How does a helix get a grip on a row of β-strands? The site in question, on the chaperone NapD from Haemophilus, mixed valines and isoleucines with charged and polar side chains, so a partner had to cover greasy surface without stranding the polar groups beside it.

The target sequence was: MKINDLIKTDTVEKWQVCGIVVQCMVSKLGIIQSELSKLPDTEIHAVNEENGKIVAVMQANSQKELANRMELARDIDGVITVSLVYHQVEDN

The starting design, a 75-residue minibinder, was: MTLREIIAEFLKEFLENHSDAFDKYQEAYEEAQEALRKGDVEKVEEKIEKAREEFQEAMQKMQEQMHEAIEEAQG

Co-folded model of the target and the binder:
Amino acid sequence: MKINDLIKTDTVEKWQVCGIVVQCMVSKLGIIQSELSKLPDTEIHAVNEENGKIVAVMQANSQKELANRMELARDIDGVITVSLVYHQVEDN
Amino acid sequence: MTLREIIAEFLKEFLENHSDAFDKYQEAYEEAQEALRKGDVEKVEEKIEKAREEFQEAMQKMQEQMHEAIEEAQG
């Protein structure tokens, strides 16, 4: 089964909630925190200044919007990876 | 406790349990960037691909554990 078969790009818009880990160059951690905080519906819940890992939660109206927001985070200077660890679609 | 708070708490715990996989991938990424600056493309591809495979395995385990934990917490 292809990974794209698990992403329903044509589904009806439903509220999306995900938990992500952002790995950062430690030297740029302050700038990355500032840029992440500017992203819509993005909450930083933990920052480890020793290893540059950020725990964040993102919410969006669609999987497409959520994916786009994660790409914006990946484009921040000093971000090494943005990893989706948990994803839930809410029917409400 | 909201769903967002539940996700964040479990993610912090699971990240600590799987930090080695994240650290190894970060190290490989940084080495790949250095090699690209020096023009060593072949070494870049070999090292990063191996690290990516290991990272993906760890990620799948974390995702499974996370889904189980959140389902249990939500009742």

This binder laid two helices against the strands. Every structure here was a model, and every effect on binding was predicted from such models rather than measured. Each variant was made from the baseline, the best design up to that point, and compared with it.

We began with S19→M, in the binder's first helix, where the serine only grazed the target's K53. The variant was a much poorer predicted binder. It could not be placed on the target with confidence, so there were no new contacts to interpret. A greasy side chain may have been ill suited to a spot beside a lysine's charge.

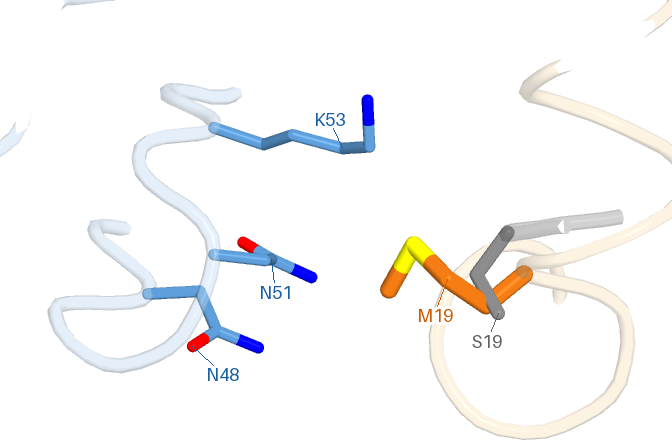
The binder's S19→M is shown near the target's N48, N51 and K53, with the old side chain gray, the new one orange and target residues blue. Dashes in these pictures mark polar contacts in a single prediction; a bond that most other predictions lack is treated as absent in the text.

Near the start of that helix came L3→I. The leucine had rested against the target's V17, Q88 and E90. This change was predicted to impair binding. Isoleucine merely brushed E90, and farther away the binder's Q63 lost its hydrogen bond to the backbone of the target's L84. Branching closer to the main chain probably left the side chain less able to reach V17.

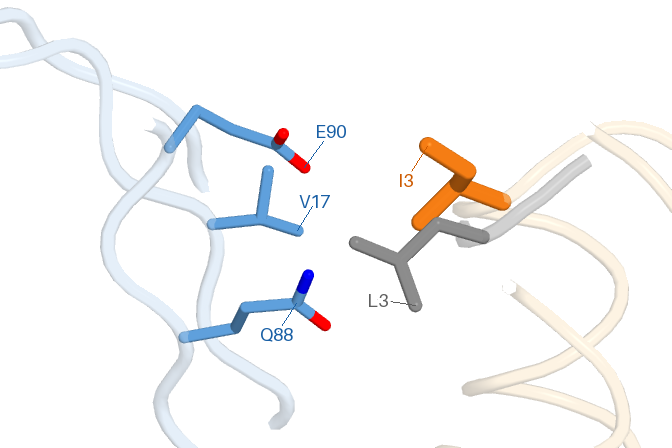
L3→I is shown with the target's V17, Q88 and E90.

In the second helix, M59→N replaced a methionine that lay across the target's S83 and V85. It was predicted to destabilize the complex severely. Asparagine made a hydrogen bond to the backbone of the target's L84 but gave up both packing contacts. One polar bond was apparently poor payment for that nonpolar cover.

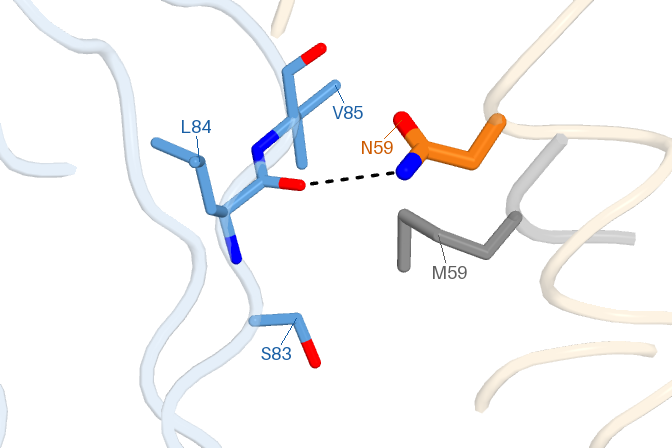
M59→N is shown with the target's S83, L84 and V85.

Back in the first helix, K12→L changed a lysine that leaned on the target's A46 and V55. The result was a better predicted binder, and it became the baseline. Leucine kept the same partners, while the binder's S19 gained a hydrogen bond to the target's K53 and its Q26 met the target's Q23. Alanine and valine offer nothing to a charge, so a purely hydrocarbon side chain plausibly suited them better.

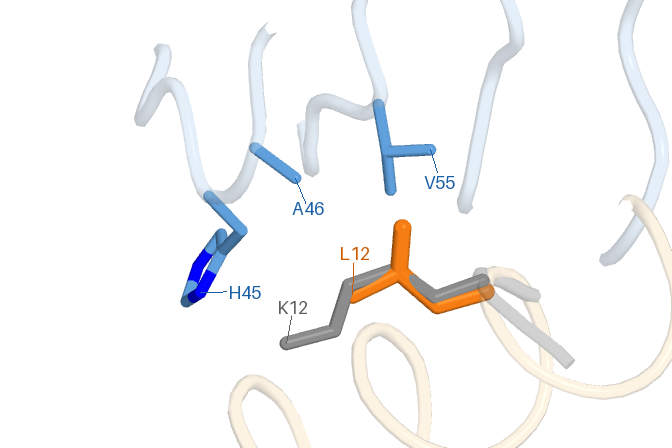
K12→L is shown with the target's H45, A46 and V55.

With L12 in place, we came to R4→P. The arginine ran along the target's E43, V57 and Q59 and formed a salt bridge with E43. The change was expected to hurt badly. Proline touched only V57, and the binder's L11, L15 and S19 each lost a contact. The cost may have come from this loosening farther along the helix, and not simply from the missing charge.

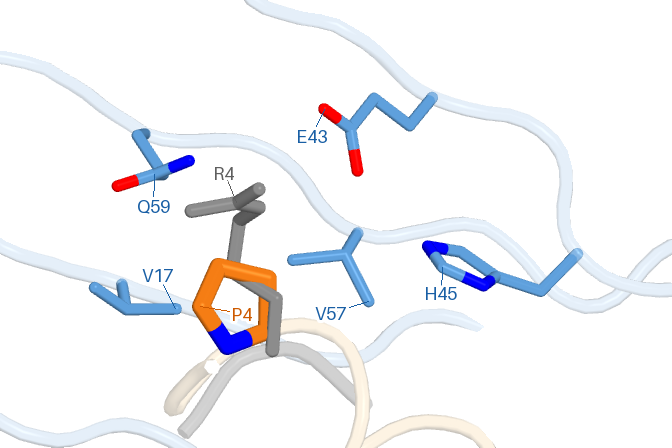
R4→P is shown with the target's V17, E43, H45, V57 and Q59.

Y25→L, later in the first helix, removed a ring that sat against the target's T81. This gave a poorer predicted binder. Leucine only skimmed the target's Q23, T81 and S83, while the binder's Y29 moved from I80 to T81 and its L11 came off V21. In this baseline, the smaller side chain seemed unable to keep its neighbors seated.

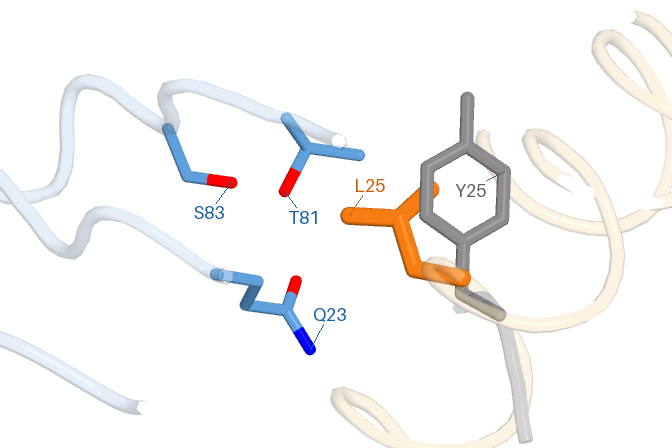
Y25→L is shown with the target's Q23, T81 and S83.

H67→N altered a histidine in the second helix that pressed on the target's Y86. Binding was predicted to be greatly impaired, and no reliable arrangement of the complex emerged. Asparagine can mimic some of histidine's hydrogen bonding, but it lacks the ring, which may have been what mattered against a tyrosine.

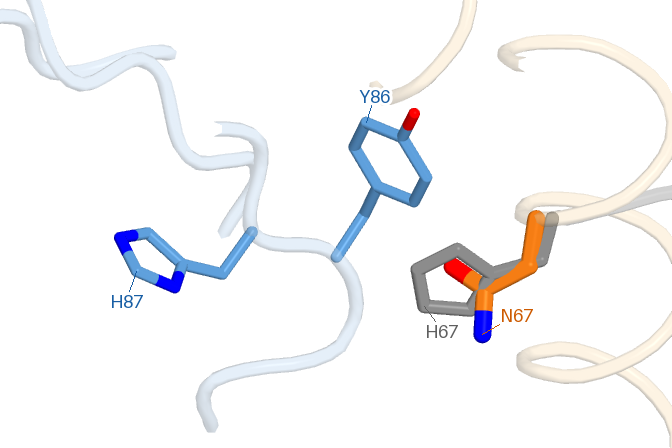
H67→N is shown with the target's Y86 and H87, the variant overlaid on the baseline's pose.

Next was D23→I, at a first-helix aspartate that formed a salt bridge with the target's K53. The change was predicted to destabilize the complex strongly, and the binder's position became uncertain. A hydrocarbon side chain cannot pair with a lysine's charge, so the lost bridge was a likely cause.

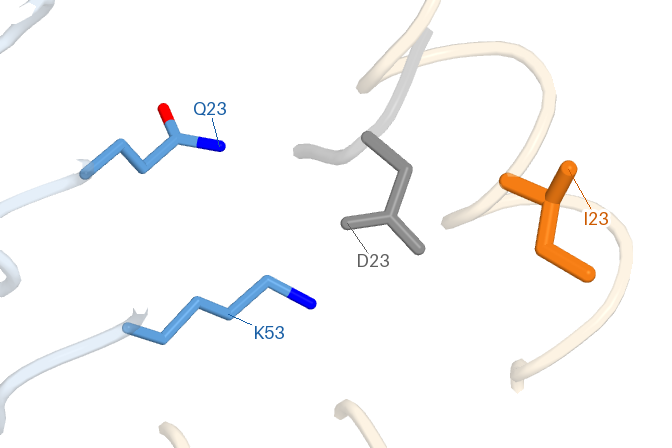
D23→I is shown with the target's Q23 and K53, the variant overlaid on the baseline's pose.

L12→V shortened the binder's leucine that covered the target's A46 and V55. This was expected to hurt. Valine still met V55 but no longer reached A46, and the contacts that the binder's S19 and Q26 had gained with leucine disappeared. The position seemed to need length as well as nonpolar character, and valine is also less comfortable in a helix.

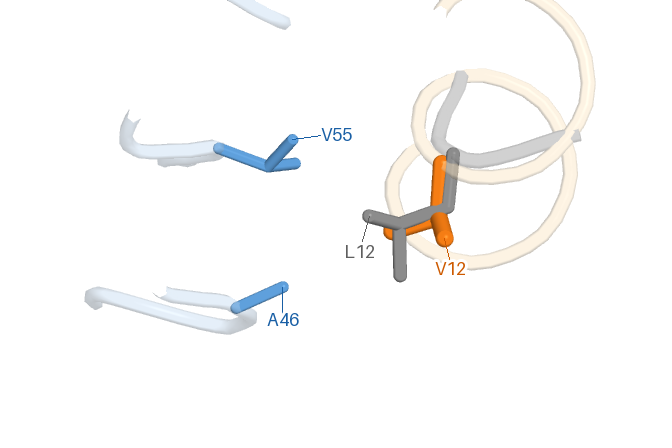
L12→V is shown with the target's A46 and V55.

R4→V again replaced the binder's arginine that paired with the target's E43 and lay along V57 and Q59. The variant was a far poorer predicted binder. Valine touched the target's H45, V57 and Q59, but the whole binder shifted, pulling its L11 off I20 and V21 and its L15 off K53. As with proline, the damage may have lain in unseating the middle of the helix.

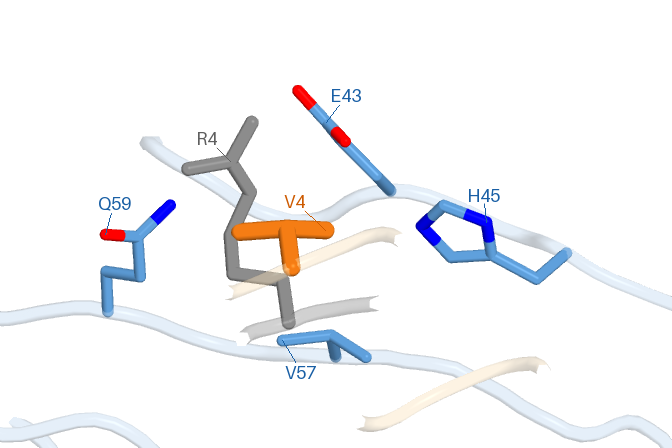
R4→V is shown with the target's E43, H45, V57 and Q59.

With D23→S, the binder's aspartate facing the target's K53 gave way to a small, neutral, polar residue. The change was predicted to impair binding severely, and again the model offered no trustworthy placement. Since serine fared as badly as isoleucine, polarity alone appeared insufficient. The negative charge was probably the useful feature.

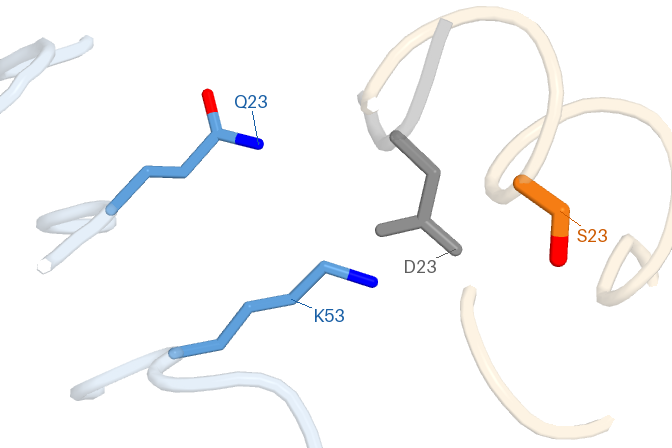
D23→S is shown with the target's Q23 and K53, the variant overlaid on the baseline's pose.

F22→L changed a first-helix phenylalanine that rested on the target's V21 and Q23 and also made a backbone hydrogen bond with Q23. It was expected to hurt a great deal. How the variant sat on the target was unresolved. Leucine kept the hydrophobic character, so the likely loss was the broad, flat ring that spanned those residues.

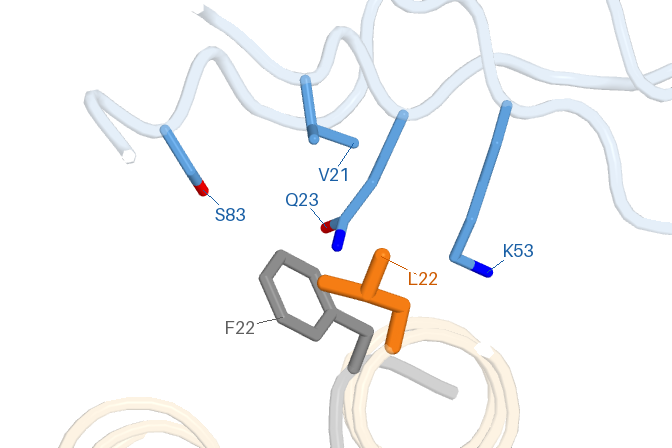
F22→L is shown with the target's V21, Q23, K53 and S83.

Farther along the helix, Y29→K replaced a tyrosine lying against the target's I80. A large destabilization of the complex was predicted, with no dependable structure to inspect. Presumably a flexible, charged lysine was a poor substitute for an aromatic face over an isoleucine.

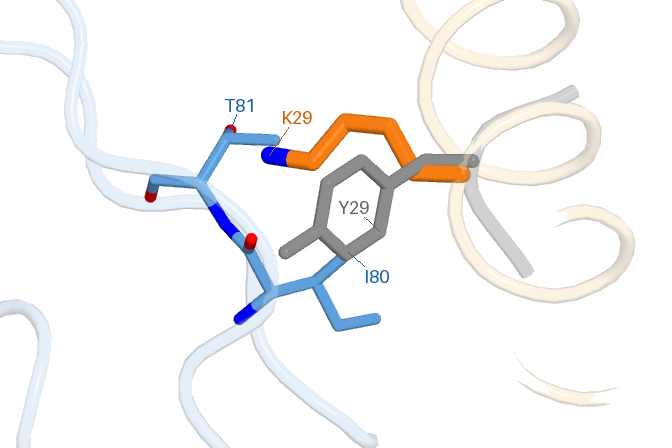
Y29→K is shown with the target's I80 and T81, the variant overlaid on the baseline's pose.

S19→M then returned on the L12 baseline, where the binder's serine was hydrogen-bonded to the target's K53. Once again it made a much poorer predicted binder. This time there were contacts to read: methionine lay against K53 without the hydrogen bond, and the binder's F22 and Q26 both lost their hydrogen bonds with the target's Q23. Nonpolar bulk here seemed to disturb the polar network around it.

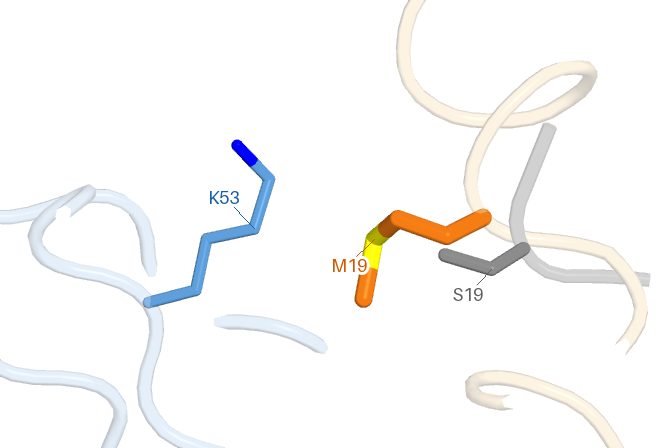
S19→M is shown with the target's K53, the baseline binder overlaid on the variant's pose.

M59→I revisited the second-helix methionine that covered the target's S83 and V85. This change was predicted to improve binding, and it joined L12 in the baseline. Isoleucine touched only S83, and the binder's F55 gained the target's T81, while its S19 lost the hydrogen bond to K53 and its Q26 left Q23. Those contacts did not clearly explain the gain. A compact side chain that stayed nonpolar, unlike asparagine, may have let the helix settle more favorably.

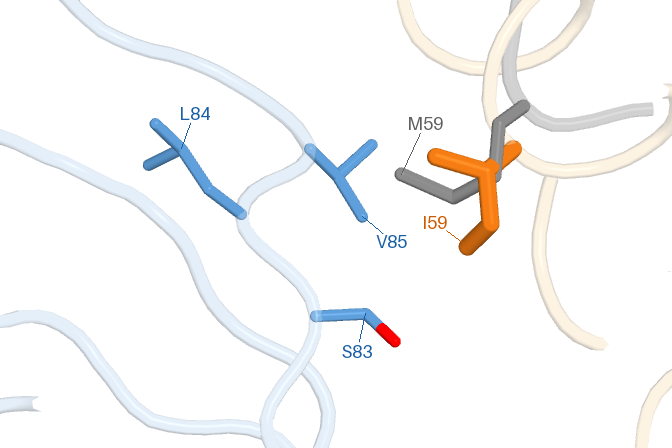
M59→I is shown with the target's S83, L84 and V85.

On this baseline came S19→E, with the binder's serine once more only just reaching the target's K53. Predicted binding was essentially unchanged, so the serine stayed. Glutamate formed a salt bridge with K53 and a hydrogen bond with the target's N51. Evidently a long side chain could fit if it was suitably polar. The new bonds may have added little because they competed with water, and because the binder's D23 already paired with K53.

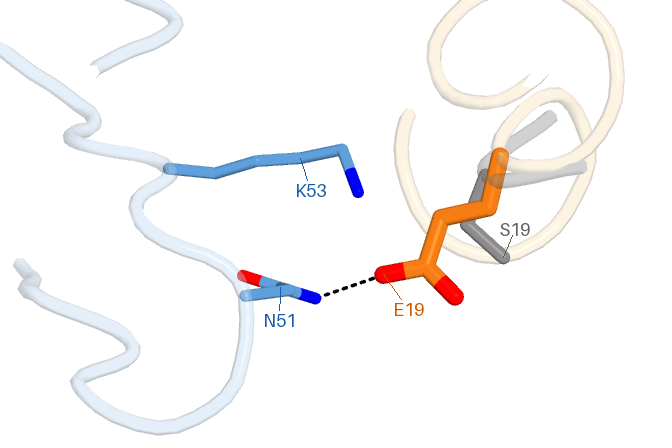
S19→E is shown with the target's N51 and K53.

R4→P was repeated with I59 present, and the binder's arginine still bridged to the target's E43 and lay along V57 and Q59. Now the change was expected neither to help nor to hurt, and it was not kept. Proline again touched only V57, but the binder's I7 joined it there, and L11 and L15 held their contacts. The salt bridge was therefore dispensable in this model. Perhaps I59 steadied the binder enough to accept proline, which fits more easily in a helix's first turn than later on.

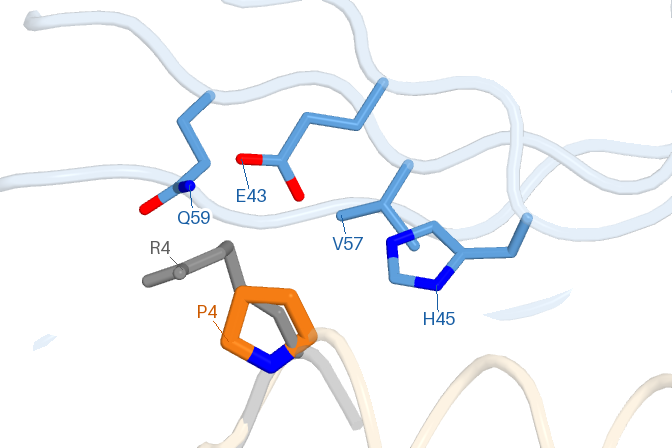
R4→P is shown with the target's E43, H45, V57 and Q59.

Y25→L was also repeated on the I59 baseline, where the binder's tyrosine sat on the target's T81. The variant was about as good a predicted binder as the baseline, which stayed in place. Leucine now made proper contact with T81, and the binder's Y29 and E30 gained T81 and I80, respectively, although its L11 left V21 and its F55 left T81. The ring seemed replaceable when the smaller residue could still cover the threonine.

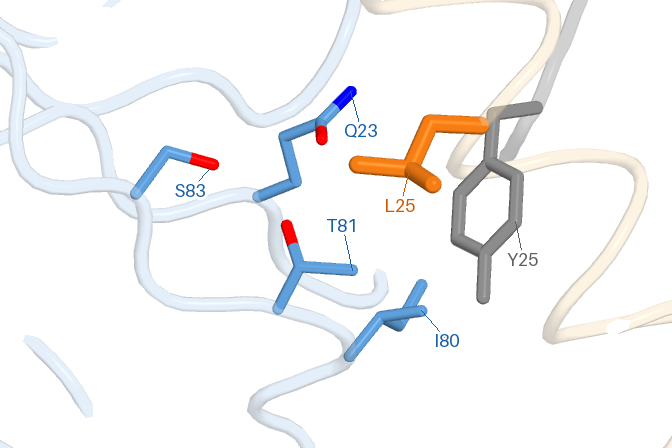
Y25→L is shown with the target's Q23, I80, T81 and S83.

The best design overall carried K12→L + M59→I. It was a far better predicted binder than the starting design, and its interface was modelled with confidence.

Its sequence was: MTLREIIAEFLLEFLENHSDAFDKYQEAYEEAQEALRKGDVEKVEEKIEKAREEFQEAIQKMQEQMHEAIEEAQG

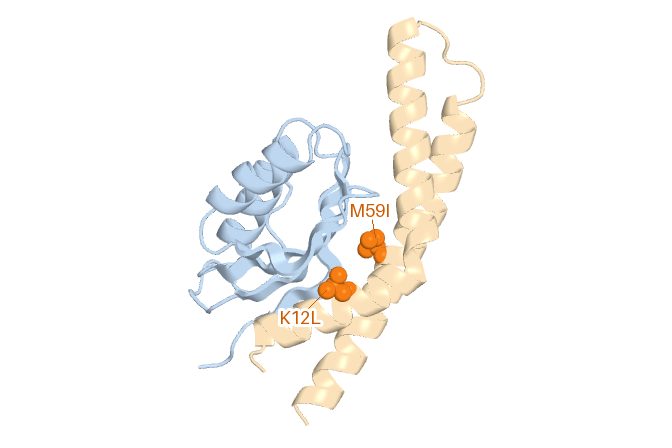
The final complex is shown with the target pale blue, the binder pale orange and the changed side chains, L12 and I59, as orange spheres.

So what did this target want? The predictions favored nonpolar cover over its strands: leucine at binder position 12 to span the target's A46 and V55, isoleucine at 59 against S83, and leucine at 3 against V17. They favored rings at binder positions 22, 29 and 67, facing the target's V21 and Q23, its I80 and its Y86, respectively. The binder's L11 sat centrally among the target's valines, with I7, L15, M62, M66 and I70 extending the packing, although none of these was varied.

Around the target's K53, the predictions favored an aspartate at binder position 23 and a polar residue, serine or glutamate, at 19. The binder's R4 and Y25 were the safer choices at their positions, though each could be replaced without predicted cost once I59 was present. The changes to avoid were removing the charge at 23, losing the rings at 22, 29 or 67, and placing methionine at 19, asparagine at 59, isoleucine at 3, or valine at 4 or 12. Throughout, the models favored side chains that matched the local chemistry and kept both helices seated, and an extra hydrogen bond or salt bridge was no guarantee of a gain.